The target was a DUF4398 domain-containing protein from Acidobacteriota.

Target sequence: MRRLAISLFLVAVVASTAAARDASVEELKFRLLNAVPQDQPRICMEIAEAQLHNADRLYRDGDIEKARVAVDEIVKYSEQARDSANETKKRLKNVEITVRKIAEKLRDIKRTLAFEDQSSVEQAVQRLEDVRTSLLKRMFSKEKDKKDKDKDKPK

Starting binder sequence: DDDDDDNENETEEEYLERMKPNVDEYMKELEEMEEDLSEEERERIRDDIYRQLRRLYRERKRRLNQQ

The predicted pose of the binder on its target:
């Protein structure tokens, strides 16, 4: 009697998991292109979180080059979320809280890396802290109403 | 007009006290968004927010001193 079927099942399961994560990021990028400004901060942070998951896996697998690409995208989309949230005043606290969590996870990842790989993650964390500072400044300015109320101009 | 505080006489302690209600509001929303924050995690986050506010104050003070 043959025992070949067990080996084929194990290979198929591993391959399908990696493909599903890549499709998720591509779908989010497509949604971002079509999003109204008020939704852009949320979608950007979904991309950043998906790429954080990818970076964590890629570092564990020893694929440092692809992990750095994922980390670059974490920063890019966090900065884009910051710009959109600051402009629209939507989701400021949400974006700031999510970026804080991402930075904490990246610090954890950095501690697991060889010394020569830590610098790029440290630079990413610093840029994320700058994102947080910008968002906090917007939130704690408390300028809700425009002070430039129209006064009737004399003729 | 300008939405930033330009009071050059404000101390760091006065700035942080002025911001305290906003920090409290932030912590309230954080608790609504995150289900399982321990007291230790909440305190660490609050300390981090105040650290960032001190950075904002010092950056503002440097800009005002260069005018």
């Amino acid at each position: 009697m043959r025992r070949l079927a067990i080996s084929l099942f194990l290979v198929a399961v591993v391959a399908s998991t990696a493909a599903a994560r890549d499709a998720s990021v591509e779908e989010l990028k497509f949604r971002l292109l079509n999003a109204v400004p008020q939704d852009q901060p949320r979608i950007c942070m979904e991309i950043a979180e998906a790429q954080l998951h990818n970076a964590d896996r890629l570092y564990r697998d020893g694929d440092i080059e692809k992990a750095r690409v994922a980390v670059d995208e974490i920063v890019k989309y966090s900065e884009q979320a910051r710009d959109s949230a600051n402009e629209t005043k939507k989701r400021l606290k949400n974006v700031e809280i999510t970026v804080r969590k991402i930075a904490e996870k990246l610090r954890d990842i950095k501690r697991t890396l060889a010394f020569e790989d830590q610098s790029s993650v440290e630079q990413a964390v610093q840029r994320l802290e700058d994102v947080r500072t910008s968002l906090l400044k917007r939130m704690f300015s408390k300028e809700k109403d425009k002070k430039d109320k129209d006064k009737d101009k004399p003729k | 007009d300008d939405d930033d505080d330009d009071n050059e006489n404000e101390t760091e302690e006065e700035y942080l006290e002025r911001m305290k209600p906003n920090v409290d509001e932030y912590m309230k929303e954080l608790e609504e968004m995150e289900e399982d924050l321990s007291e230790e995690e909440r305190e660490r986050i609050r300390d981090d927010i105040y650290r960032q506010l001190r950075r904002l104050y010092r950056e503002r003070k440097r800009r005002l001193n260069q005018q």

Every structure here was computed, and each change in binding reflects how a prediction model rated the variant's interface, with nothing measured.

The first mutant, Asp3→Tyr, changed a binder loop residue that had no steady contact with the target. Computed binding stayed about level. Tyrosine found no lasting partner either, and the starting design remained the reference, the best design so far against which each mutant was compared.

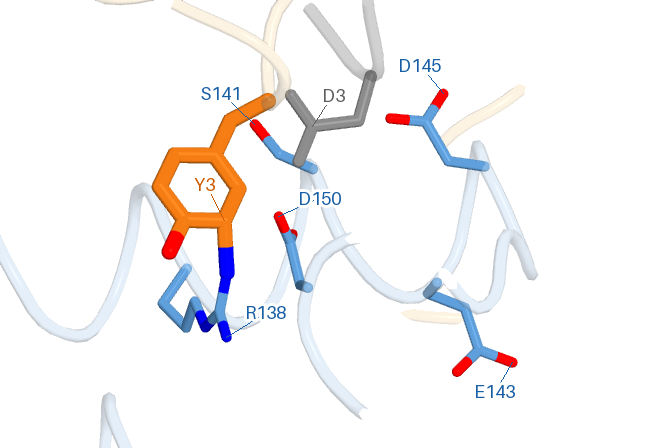
Asp3→Tyr near target Arg138, Ser141, Glu143, Asp145 and Asp150, with the old side chain in gray, the new one in orange and target residues in blue. Each close-up shows one of several predicted models, with close polar atoms joined by dashes; a bond that most other predictions lack is treated as absent in the text.

Val23→Asn replaced a residue in the binder's first helix that rested against target Phe140. This was predicted to weaken binding. The mutant could not be placed with confidence, perhaps because a polar amide is a poor substitute for a hydrophobic side chain beside a phenyl ring.

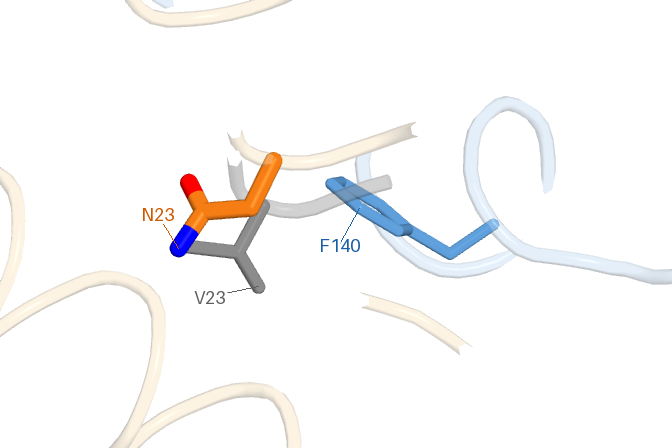
Val23→Asn beside target Phe140.

In Met19→Phe + Glu34→Arg, the methionine had touched target Phe140, while the loop glutamate had formed a salt bridge with target Arg100 and leaned on Lys101. The mutant was inferior by the score, and its position was uncertain. An arginine facing two positive residues could have been repelled, but the phenylalanine may also have contributed.

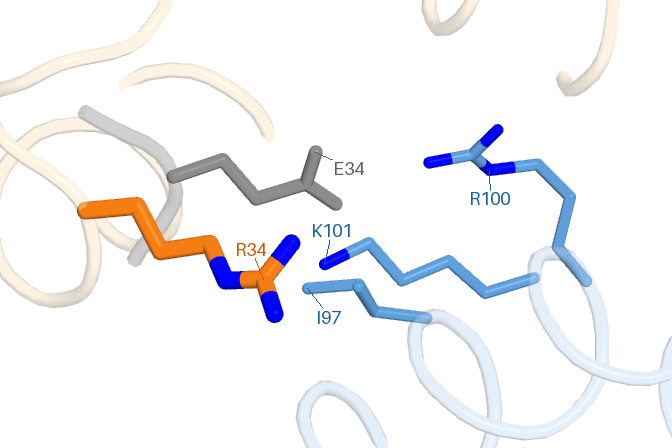
Glu34→Arg with target Ile97, Arg100 and Lys101.

Asp48→Glu + Leu56→Tyr altered the binder's second helix, where the aspartate paired with target Arg132 and the leucine lay against Leu136 and Lys137. Computed binding went down. Glu48 kept the salt bridge, but Tyr56 touched only Lys137, and binder Arg44 lost its bridge to target Glu104. Poorer hydrophobic packing was a plausible cause, though neither replacement was tried alone.

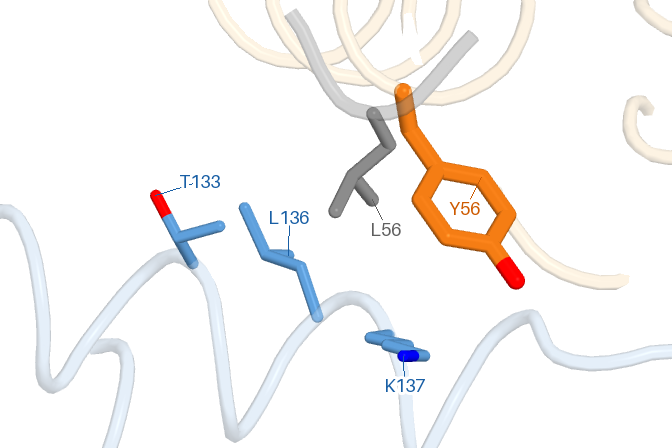
Leu56→Tyr with target Thr133, Leu136 and Lys137.

Ile45→Tyr + Asp48→Trp put aromatic rings in place of an isoleucine that contacted target Arg100 and the aspartate that bridged to Arg132. The pair was predicted to weaken binding, and no reliable arrangement emerged. Added bulk, the removal of a charge partner for Arg132, or both could have been responsible.

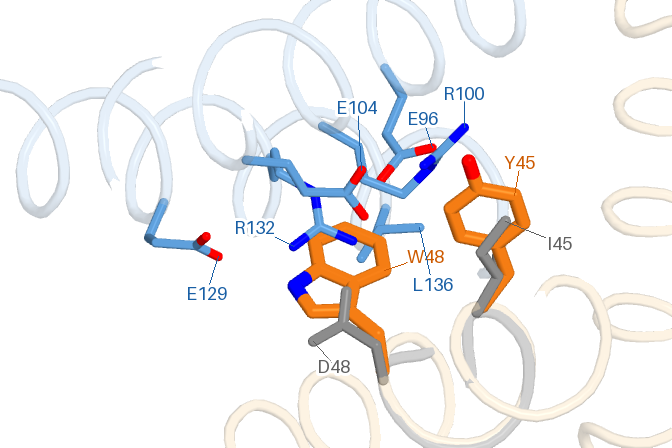
Ile45→Tyr + Asp48→Trp laid onto the earlier design's pose, with target Glu96, Arg100, Glu104, Glu129, Arg132 and Leu136.

Asn22→His changed another first-helix neighbor of target Phe140. The score hardly moved. The binder shifted on the target, but histidine still met Phe140, which suggested that a small polar ring was tolerated here. The reference stayed the same.

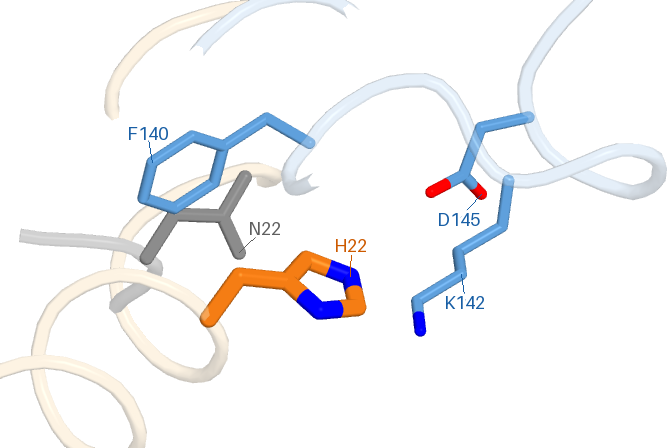
Asn22→His with target Phe140, Lys142 and Asp145.

Asn22→Trp gave that same neighbor of target Phe140 a much larger ring system. Computed binding fell. The model settled on no dependable complex, possibly because the indole needed more room than asparagine or histidine.

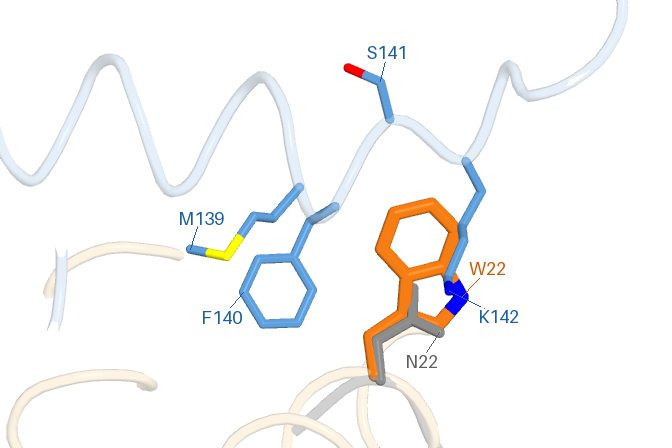
Asn22→Trp laid onto the earlier design's pose, with target Met139, Phe140, Ser141 and Lys142.

Asp3→Lys reversed the charge of the loop residue that lacked a steady target partner. Predicted binding was essentially unchanged, and the replacement was not kept. Lysine also made no consistent contact, as would be expected of a position outside the interface.

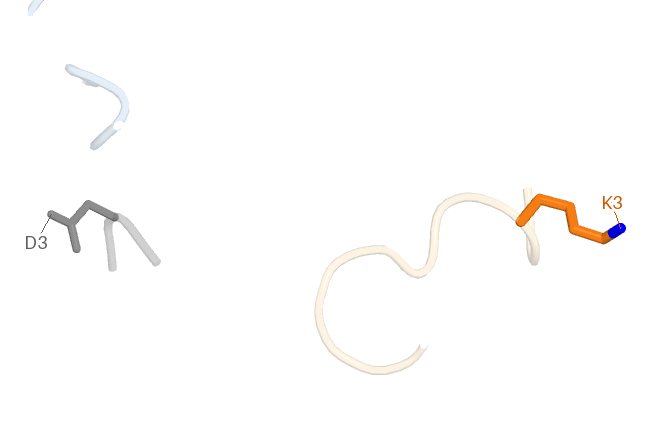
Asp3→Lys, with the old binder laid onto the new pose and no target residue close enough to draw.

Glu29→Asp shortened a first-helix side chain that lay along target Lys93. The mutant was about equal to the reference by the score and did not replace it. In a shifted pose, Asp29 added a salt bridge to Lys93 and binder Glu34 gained one to Lys101, while binder Met33 lost contact with Ile97. The gains and the loss may have cancelled.

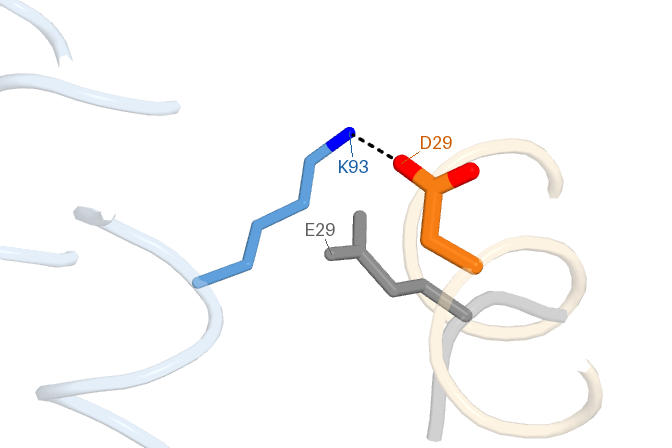
Glu29→Asp beside target Lys93.

Tyr26→Val removed a first-helix ring that sat against target Glu96, Ile97 and Met139 and hydrogen-bonded to Glu96. Computed binding dropped sharply, and the binder had no well-defined placement. Valine is hydrophobic, but it was probably too short to span these residues, and it had no hydroxyl to offer.

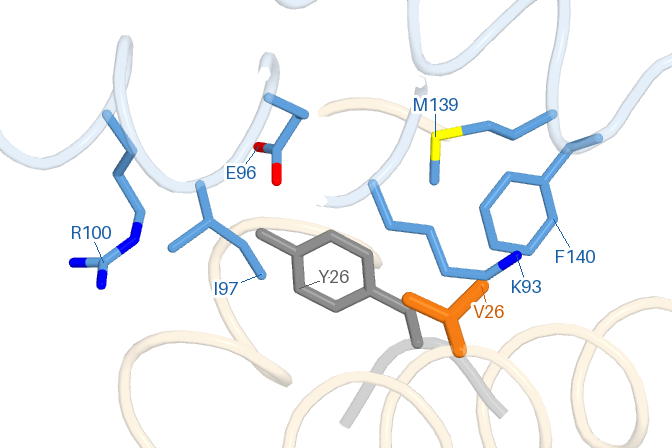
Tyr26→Val with target Lys93, Glu96, Ile97, Arg100, Met139 and Phe140.

Tyr26→Lys offered a long, positive side chain in place of the tyrosine's contacts with target Glu96, Ile97 and Met139. This was predicted to weaken binding greatly. No trustworthy complex resulted. Lysine could in principle pair with Glu96, so the outcome suggested that length and charge could not stand in for a broad ring with a hydroxyl.

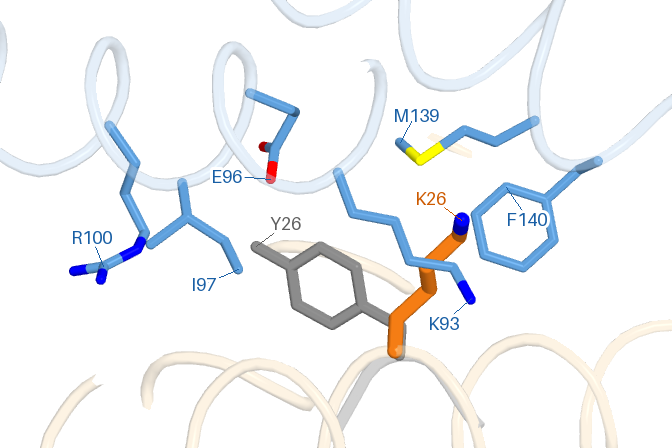
Tyr26→Lys laid onto the earlier design's pose, with target Lys93, Glu96, Ile97, Arg100, Met139 and Phe140.

In Ile49→Lys + Arg55→Ile, both on the second helix, the isoleucine had packed against target Leu136 and Phe140, and the arginine had only grazed Thr133. The mutant was inferior by the score. Lys49 kept that packing and bridged to target Glu96, but it came close to the like-charged Arg132, while Ile55 had no steady contact. The binder also moved, and its Glu25 lost a bridge to target Lys93. A charge on this hydrophobic patch may have cost more than it gained, although the two replacements could not be separated.

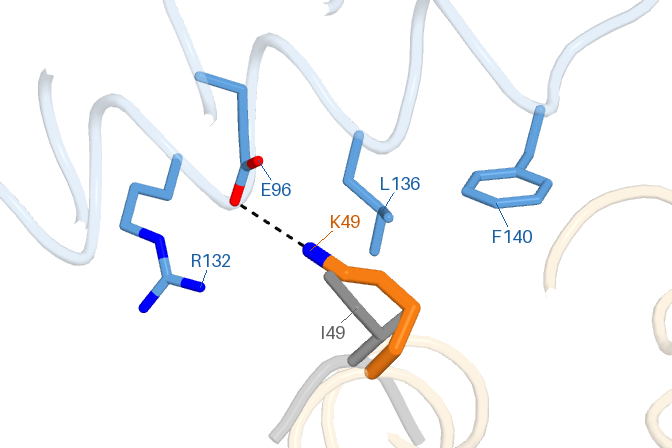
Ile49→Lys with target Glu96, Arg132, Leu136 and Phe140.

Leu56→Ile moved the branch point of the side chain lying against target Leu136 and Lys137. Computed binding went up, and this mutant became the reference. Ile56 kept both contacts and added Thr133, although binder Ile49 lost touch with Phe140. Branching nearer the backbone apparently suited this stretch of target helix.

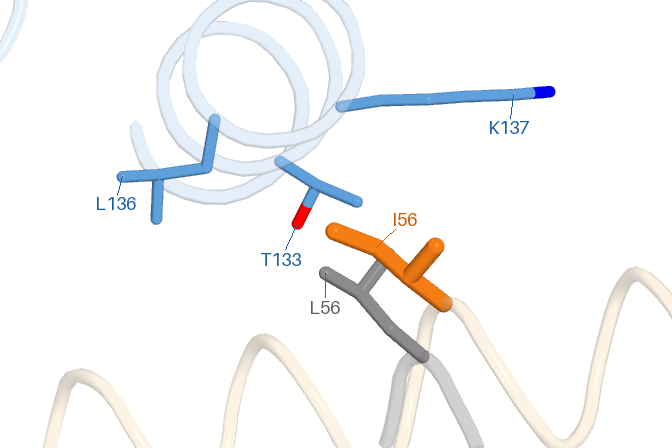
Leu56→Ile with target Thr133, Leu136 and Lys137.

On that new background, Asn22→Tyr again altered the asparagine resting on target Phe140. Predicted binding declined. Tyrosine still touched Phe140, so the contacts did not explain the loss. Together with the histidine and tryptophan mutants, it suggested a limit on side-chain size here.

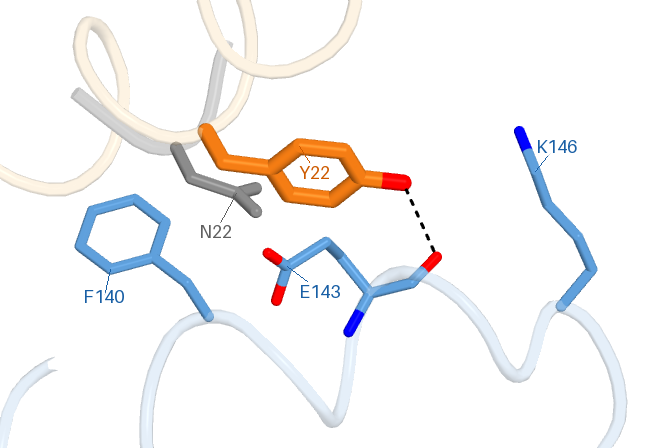
Asn22→Tyr with target Phe140, Glu143 and Lys146.

Leu30→Phe + Glu34→Leu changed a first-helix leucine touching target Ile97 and the glutamate that, in the current reference, bridged to both Arg100 and Lys101. The mutant was far inferior by the score. Phe30 reached Ile97 and Arg100, while Leu34 touched Lys101 but could form neither bridge. Binder Asp48 picked up a bridge to Arg100, and binder Ile56 lost Thr133. Removing the acid was a likely cost, but the bulkier ring could have shared the blame.

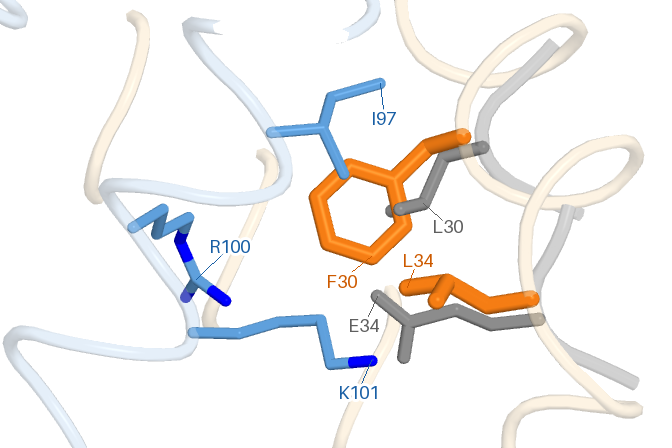
Leu30→Phe + Glu34→Leu with target Ile97, Arg100 and Lys101.

Tyr26→Ala + Arg44→Glu replaced the tyrosine contacting target Glu96, Ile97 and Met139, along with the second-helix arginine paired with Glu104. Computed binding went down steeply, and the binder's placement became unreliable. Given the other replacements at position 26, losing the tyrosine might have been enough, so little could be concluded about the charge reversal.

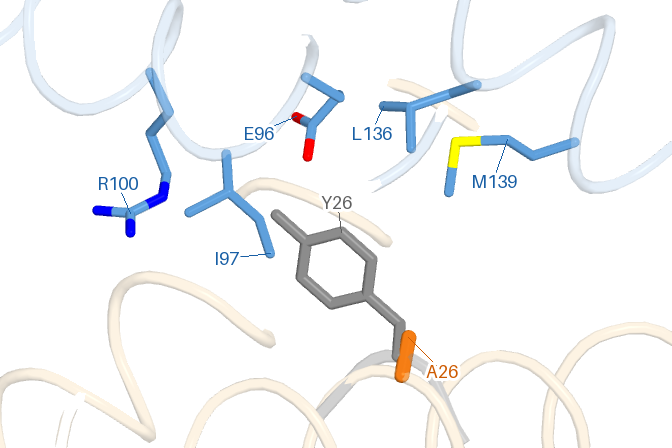
Tyr26→Ala laid onto the earlier design's pose, with target Glu96, Ile97, Arg100, Leu136 and Met139.

Met19→Lys changed a first-helix residue that lay against target Phe140. It was predicted to strengthen binding and was carried into the reference. Lysine preserved the packing and added a hydrogen bond to the Phe140 backbone, probably because it combines a hydrocarbon stem with a donor at its tip. Elsewhere, binder Ile49 regained Phe140, and binder Arg55 settled against Thr133 as Ile56 lost it.

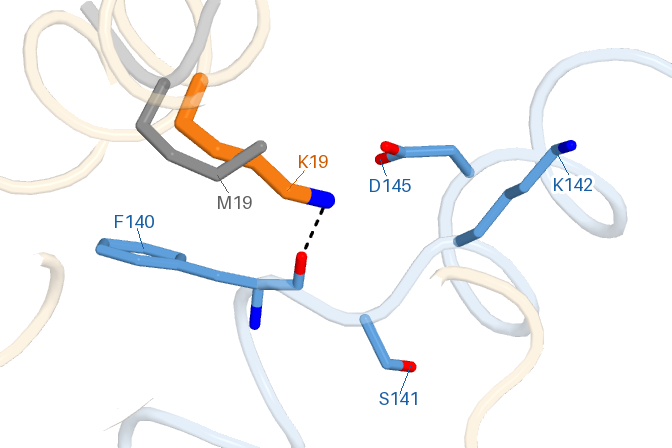
Met19→Lys with target Phe140, Ser141, Lys142 and Asp145.

In Asp3→His + Glu59→Arg, the aspartate had by now been brushing target Ser141 and Lys142, while the second-helix glutamate had no steady partner. The mutant was superior by the score, so both replacements were kept. His3 rested on Lys142, and Arg59 formed a salt bridge with target Asp130. Binder Met33, Glu34 and Arg55 lost their packing on Asn94, Lys101 and Thr133, respectively. The new charge pair was an attractive explanation, but its effect was not isolated.

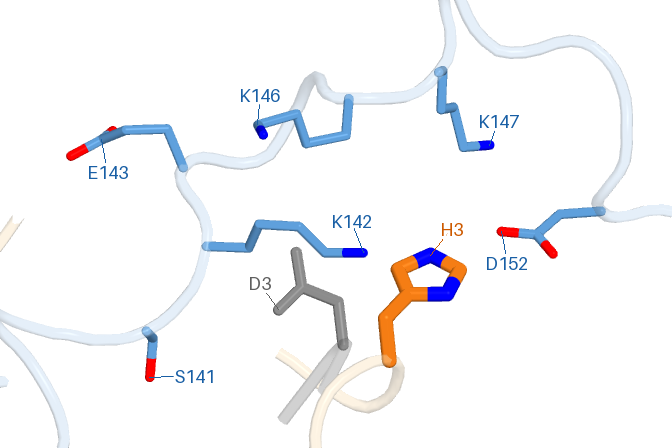
Asp3→His with target Ser141, Lys142, Glu143, Lys146, Lys147 and Asp152.

His3→Lys + Leu30→Ile replaced the histidine on target Lys142 and the leucine on Ile97. Computed binding rose, making this mutant the reference. Lys3 had no steady contact, and Ile30 stayed on Ile97. Binder Tyr26 gained Leu136, Met33 regained Asn94 and Glu34 reached Ile97, while Ile49 lost Leu136. Isoleucine may have helped its neighbors settle, although it was never tried without the loop replacement.

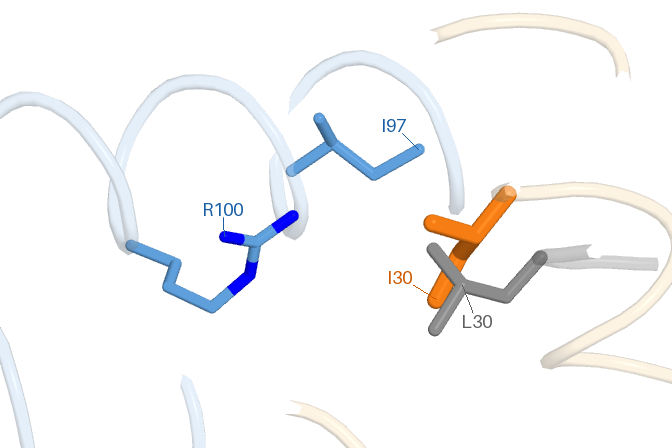
Leu30→Ile with target Ile97 and Arg100.

That mutant was the best design overall. It differed from the start by Asp3→Lys + Met19→Lys + Leu30→Ile + Leu56→Ile + Glu59→Arg, had a confidently modelled interface and was far superior by the score.

Final binder sequence: DDKDDDNENETEEEYLERKKPNVDEYMKEIEEMEEDLSEEERERIRDDIYRQLRRIYRRRKRRLNQQ

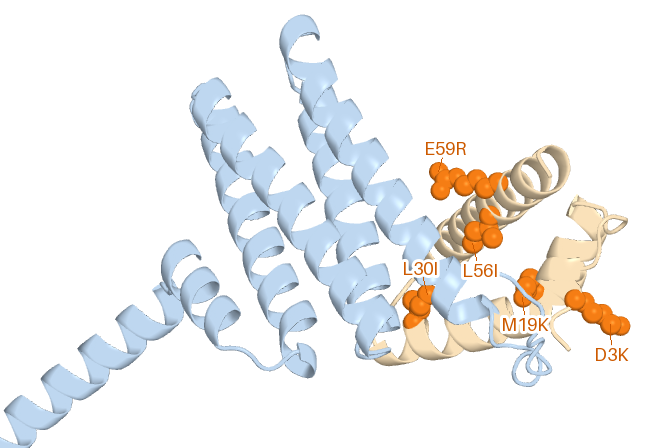
The whole final complex, with the target in pale blue, the binder in pale orange and side chains that differ from the start as orange spheres.

The predictions favored a binder that covered the target's hydrophobic residues Ile97, Leu136, Met139 and Phe140 with closely fitting side chains. The clearest preference was for tyrosine at binder position 26, packing across this surface and hydrogen-bonding to target Glu96. Binder Val23, Ile49 and Leu53 supplied aliphatic contacts to Phe140, with a modest side chain such as asparagine or histidine at 22 and a lysine at 19 reaching the target backbone. Isoleucine was favored at binder position 56, against target Thr133, Leu136 and Lys137. Binder Ile30 and Met33 covered Ile97.

Around this core, the favored design matched the target's charges. It had acids at binder positions 29, 34 and 48, facing target Lys93, the Arg100 and Lys101 pair, and Arg132, respectively. Binder Arg55 and Arg59 paired with target Asp130, and binder Gln52 hydrogen-bonded to Glu129 and Thr133. These assignments rested on modelled contacts and combined replacements more than on single tests. Binder position 3 showed no clear preference.

The predictions argued against valine or lysine at binder position 26, asparagine at 23 and large aromatic rings at 22. With less certainty, because the replacements came in pairs, they also disfavored losing the acid at 34, placing lysine at 49, and introducing aromatic bulk at 19, 30, 45, 48 or 56.